Tuning a nanobody against an archaeal thioredoxin

The target is an archaeal thioredoxin: MAYKTLTPDNFTNLVNDSKVPVIIDFFADWCGPCKLMTPIFDKLSNVYDGKLNFLKLDTDAHPELAGRFSVQGIPSLIVLNNGSEVGRIVGFAPEQILKQRIDSIIKGL

The starting binder is this nanobody: QVQLVESGGGLVQVGGSLRLSCVVSGSSISGYSMGWYRQAPGKRREMVADIDSDGNTKYAGSVKGRFTISRDNAKKTSYLQMNNVKPEDTGVYYCRLETSVLYWGQGTQVTVSS

The predicted pose of the binder on its target:
Amino acid sequence: MAYKTLTPDNFTNLVNDSKVPVIIDFFADWCGPCKLMTPIFDKLSNVYDGKLNFLKLDTDAHPELAGRFSVQGIPSLIVLNNGSEVGRIVGFAPEQILKQRIDSIIKGL
Amino acid sequence: QVQLVESGGGLVQVGGSLRLSCVVSGSSISGYSMGWYRQAPGKRREMVADIDSDGNTKYAGSVKGRFTISRDNAKKTSYLQMNNVKPEDTGVYYCRLETSVLYWGQGTQVTVSS
């Protein structure tokens, strides 16, 4: 797996200082659709290596950070470029649909 | 947009009763599971009650026999009837709706006082 765990302590380093866009998977352990997304997110983290950095944020561990992004449903994949949100994908989707949506968001960067 | 709005929280005396409501907008609830979770200060969120699309219910052991979950699909609403409340029931209560997305609302505070 090529993703990193995002916390308040490493947010500036992993998000604000990132040289490529980042995608953050907002999840929780008790979330059924999040569990279905995990293997797809892990696979895609290798597909986009060097182009898009993959991060995961536990919304139970860090509710204030999830609230900063107005996350009220999970899984939520939020794409940031230079610290600014450029798009988001809400809910489980099959790999091909997820890849198409990610590509659409990052194409305009 | 799917939104969940919890209401009915407040102060309640030990042994008292309180009914929480959760209204869903932007989606039907008929084919989906709903539930209630709660979070006390400094603790992780815990399941309280779940109700599936067929009306089957599950409860945390700590509330079984005291709390009742129900749903009204026509009103897009889930209810949590809290009876014989205890100090341990204090916390923020969150409604959930599970589709391809697990949604929750902003929560409603329940405070049990003596």

Residues are numbered sequentially along each chain, not by an antibody scheme. Every structure and every verdict on binding here comes from computation, not experiment.

The site spans the target's W30 to P33, V71 to P75 and V90 to F92, plus an acidic patch around D58 and D60. The nanobody lays its CDR3 across the first three stretches, with backbone hydrogen bonds from S100 to target F92, L102 to I74, and framework residue W104 to Q72. Elsewhere in the framework, Y37 rests on target W30, while R44 and R45 form salt bridges with the acidic patch. Each round mutates the nanobody and compares it with the parent, the best design so far.

Is L102F a gain, a loss or neutral for binding? A predicted loss. The leucine sits against target W30, C31 and I74, and with phenylalanine the complex can no longer be modelled reliably. A rigid ring may fit that space poorly.

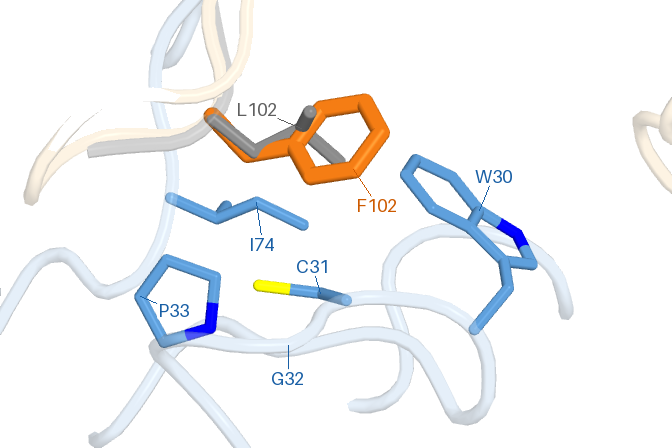
L102F beside target W30, C31, P33 and I74, with the old side chain in gray, the new one in orange and target residues in blue. The close-ups each come from a single predicted structure, whose polar contacts are dashed; the text goes by what most predictions agree on, which may be fewer bonds.

Would S100N with L102M hurt binding? No, the pair should help, and it becomes the parent. N100 keeps the backbone bond to target F92 and adds a side-chain hydrogen bond to that residue's backbone. The flexible methionine retains the leucine's contacts. The extra bond is a plausible cause, but this round cannot divide the credit.

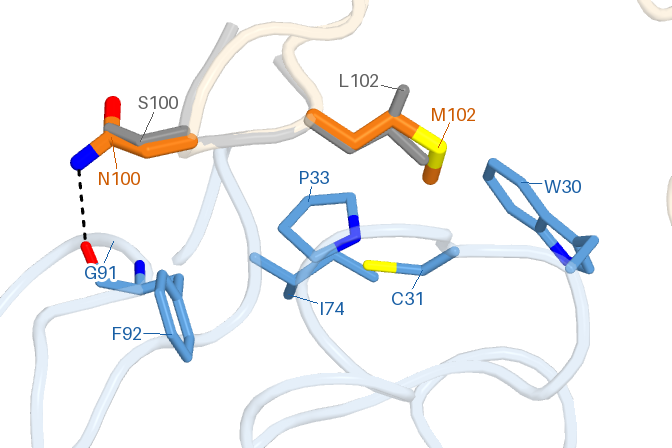
S100N and L102M with target W30, C31, P33, I74, G91 and F92.

Is the Y103T variant worse than the parent? No, they are predicted to be comparable, and the parent stays. Both side chains only graze target Q72 and G73, so the ring seems to contribute little.

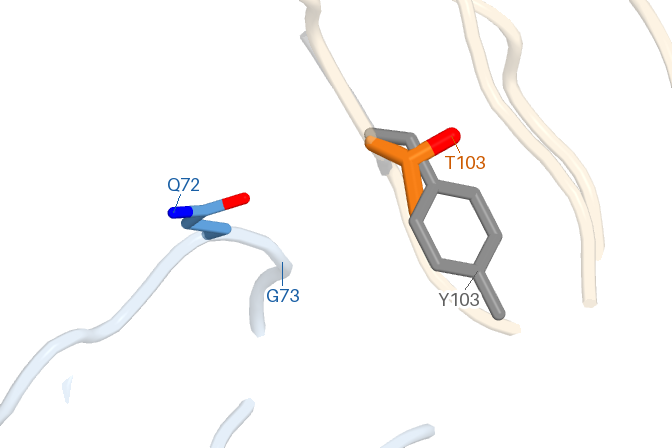
Y103T near target Q72 and G73.

How does E98W with V101F bind compared with the parent? Far more weakly, by prediction. E98 lies against target P33, and V101 nestles among G73, I74, V90 and G91. With both aromatics in place, no trustworthy pose emerges. Crowding is a reasonable guess, though either mutation could be responsible.

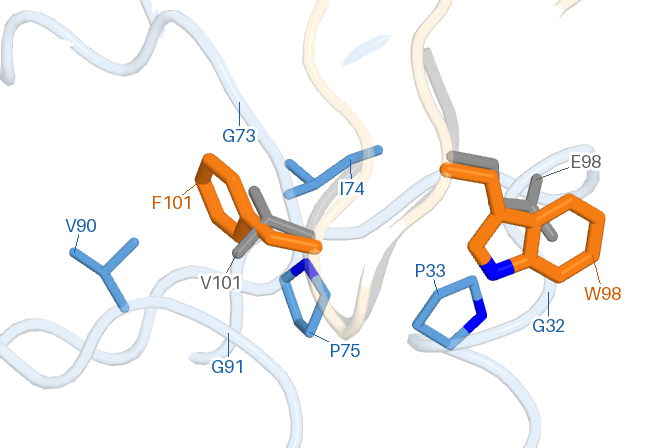
E98W and V101F with target P33, G73, I74, V90 and G91.

Does V101N count as a gain, a loss or neutral? A large predicted loss, with no dependable model of the complex. Asparagine is close to valine in size, so polarity is the likely problem: an amide is costly to bury against target I74 and V90 without hydrogen-bond partners.

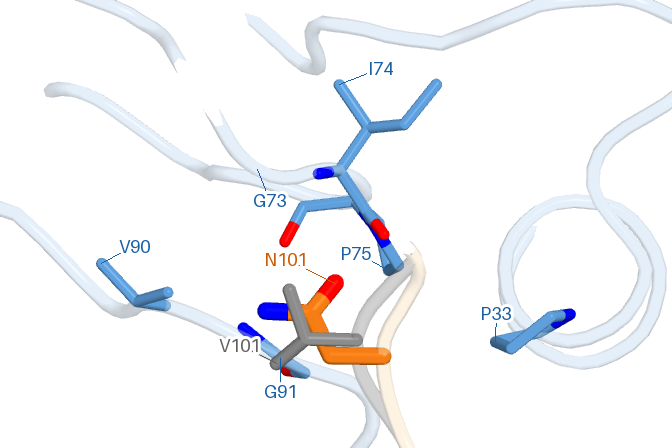
V101N among target G73, I74, P75, V90 and G91.

Would V101I with Y103E weaken the grip on the target? No, likely no real effect, and neither is kept. Isoleucine touches the same target residues as valine, and glutamate, like tyrosine, only skims Q72 and G73. Opposing effects could still be cancelling out.

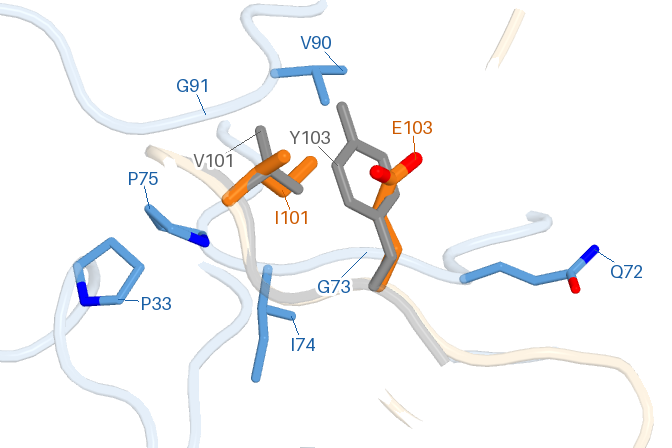
V101I and Y103E with target Q72, G73, I74, V90 and G91.

Is R96I worse at binding than the parent? No, it is predicted to be better, and it carries forward. Both residues at this CDR3 position lean on target W30, but a compact hydrophobic side chain may suit that ring better here than a long, charged one. The neighbours shift too: binder W104 gains contact with W30, M102 trades I74 packing for P33, and E98 leaves P33.

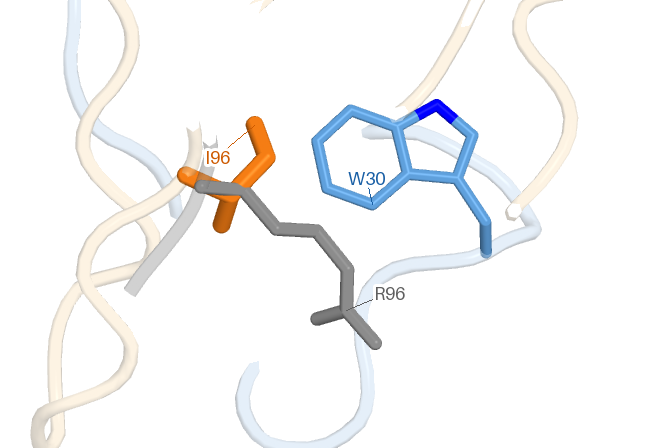
R96I beside target W30.

How does T99W compare with the parent? It is expected to bind far more weakly. Neither threonine nor tryptophan does more than brush target P33, yet binder I96 and W104 both lose W30, and a salt bridge to target D60 passes from R45 to R44. The bulky ring may disturb the loop's shape instead of clashing with the target.

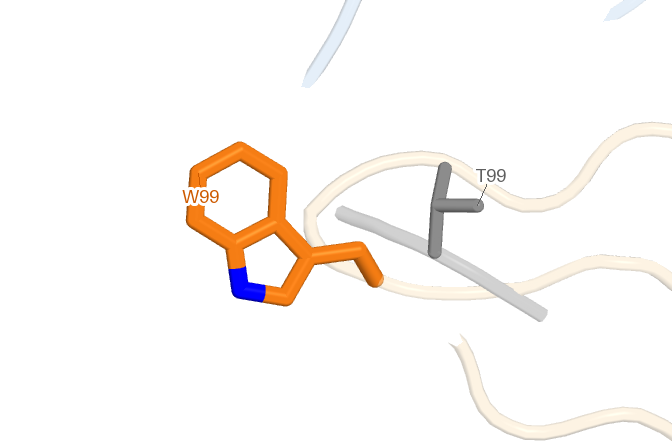
T99W, with no target residue close enough to be drawn.

Gain, loss or neutral for V101W with M102L? A large predicted loss, and the binder cannot be placed with confidence. V101's contacts with target G73, I74, V90 and G91 and M102's with W30, C31 and P33 both come into doubt. Leucine was accommodated in the starting design, so the tryptophan is the likelier culprit, though it is not tested alone.

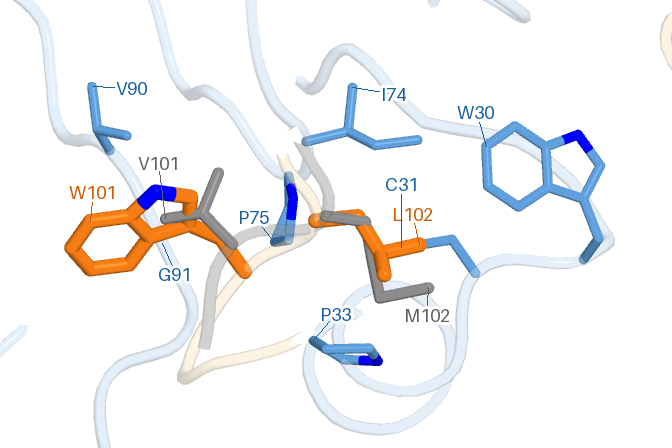
V101W and M102L with target W30, C31, P33, I74, V90 and G91.

Would N100V hurt binding? Yes, it is predicted to. Valine preserves the backbone pairing with target F92 but has no polar group to make asparagine's additional hydrogen bond. With only this position changed, the result supports a real role for the amide.

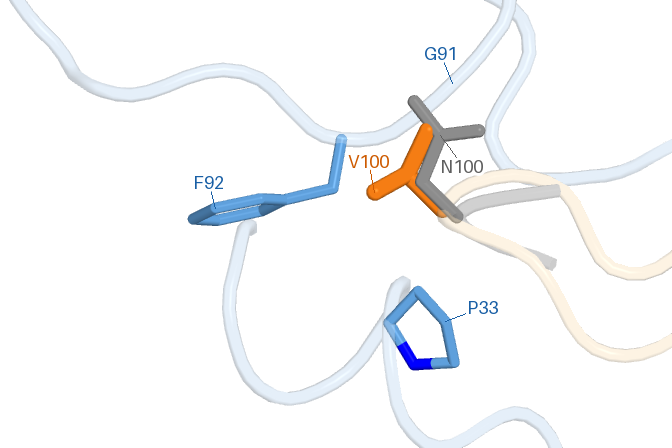
N100V with target P33, G91 and F92.

Is M102R worse than the parent? Yes, far worse in the prediction, which yields no credible pose. Methionine lies against target W30, C31 and P33. Arginine is flexible too, but it is longer and would bring a charge into a largely nonpolar spot.

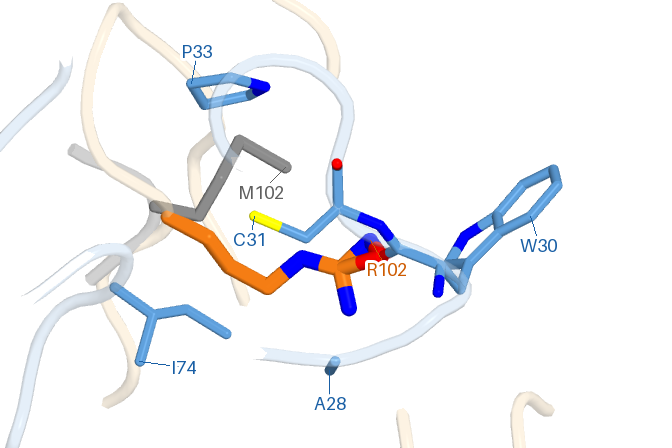
M102R with target W30, C31, P33 and I74.

How does I96M with N100S bind relative to the parent? More weakly, according to the model. Methionine still meets target W30, and binder E98 regains P33, but serine keeps only the backbone bond to F92. That echoes N100V, although M96 may share the blame.

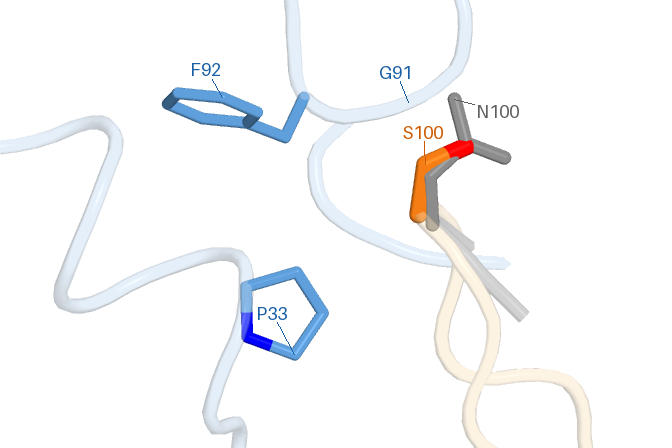
N100S with target P33, G91 and F92.

On the parent that now carries I96, is Y103T a gain, a loss or neutral? A predicted gain, and it is kept. Threonine still hardly reaches target Q72 and G73, but the backbone of binder framework residue G105 now hydrogen-bonds to Q72, while I96 eases off W30. The benefit looks indirect, perhaps a resettling of the end of the loop. The same mutation was neutral earlier, so context matters.

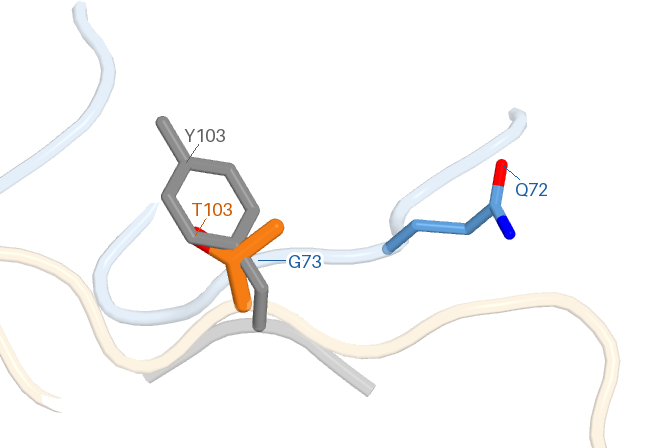
Y103T near target Q72 and G73.

Would V101L hurt binding? Yes, the model expects it to. Leucine touches target G73, I74, V90 and G91 just as valine does, but the bond from binder G105 to Q72 disappears. The larger side chain may nudge the loop out of place.

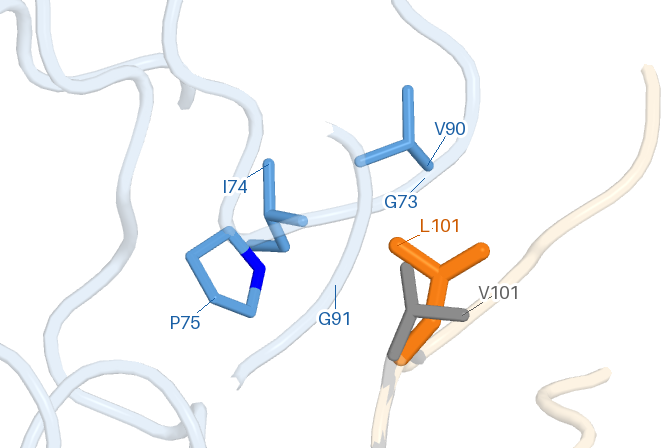
V101L among target G73, I74, P75, V90 and G91.

Is I96Y worse than the parent? Yes, it is predicted to be worse. Tyrosine restores close contact with target W30, but the framework rearranges. Binder R44 loses its salt bridge to target D29, and R45 loses W30 and changes how it bonds to D60. New contacts from binder Q39 to target P63 and R44 to A61 apparently do not compensate.

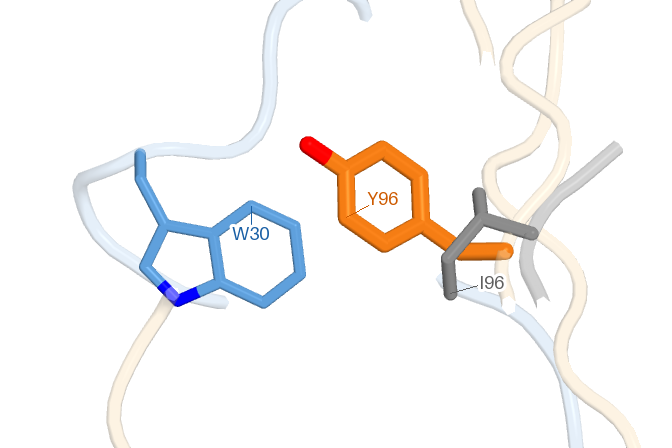
I96Y beside target W30.

How does V101I alone compare with the parent? It is predicted to bind more weakly. Its own contacts match valine's, but hydrogen bonds from binder G105 to target Q72 and from R45 to D60 are lost. Isoleucine was tolerated alongside Y103E in an earlier parent, so this arrangement may have less room for an extra carbon.

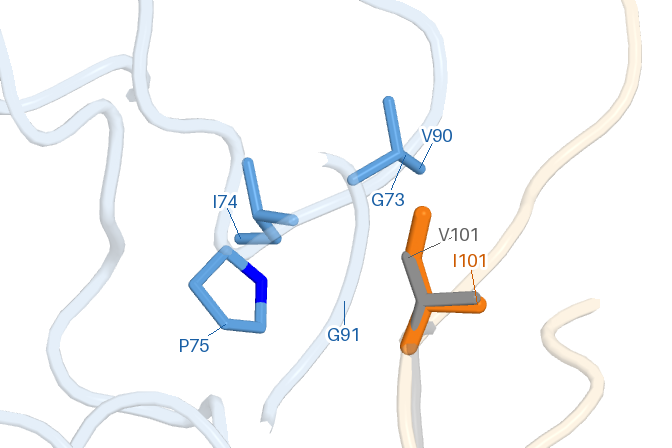
V101I among target G73, I74, P75, V90 and G91.

The best design overall carries R96I, S100N, L102M and Y103T. It has a confidently modelled interface and is predicted to bind far better than the start: QVQLVESGGGLVQVGGSLRLSCVVSGSSISGYSMGWYRQAPGKRREMVADIDSDGNTKYAGSVKGRFTISRDNAKKTSYLQMNNVKPEDTGVYYCILETNVMTWGQGTQVTVSS

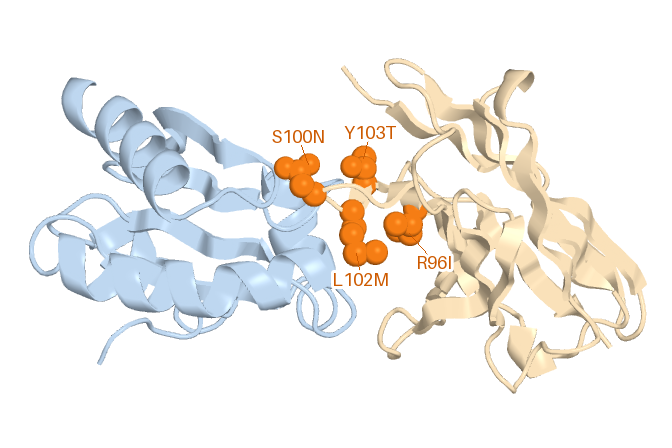
The final complex, with the target in pale blue, the binder in pale orange and side chains that differ from the start as orange spheres.

Against this thioredoxin, the predictions favor a binder that pairs its backbone with target F92, I74 and Q72, through positions 100, 102 and 104. They favor asparagine at 100 for its extra bond to F92, small hydrophobic valine at 101 against I74 and V90, and a flexible nonpolar side chain such as methionine at 102 against W30, C31 and P33. Isoleucine at 96 and threonine at 103 appear to help mainly by letting their neighbours settle. In the framework, Y37, R45 and W104 gather around target W30, R44 pairs with D29 and D58, and G105 bonds to Q72.

The predictions disfavor a polar side chain at 101 or one larger than valine, a charge or ring at 102, tryptophan at 99 and tyrosine at 96. No aromatic introduced into this CDR3 appears in a design with better predicted binding.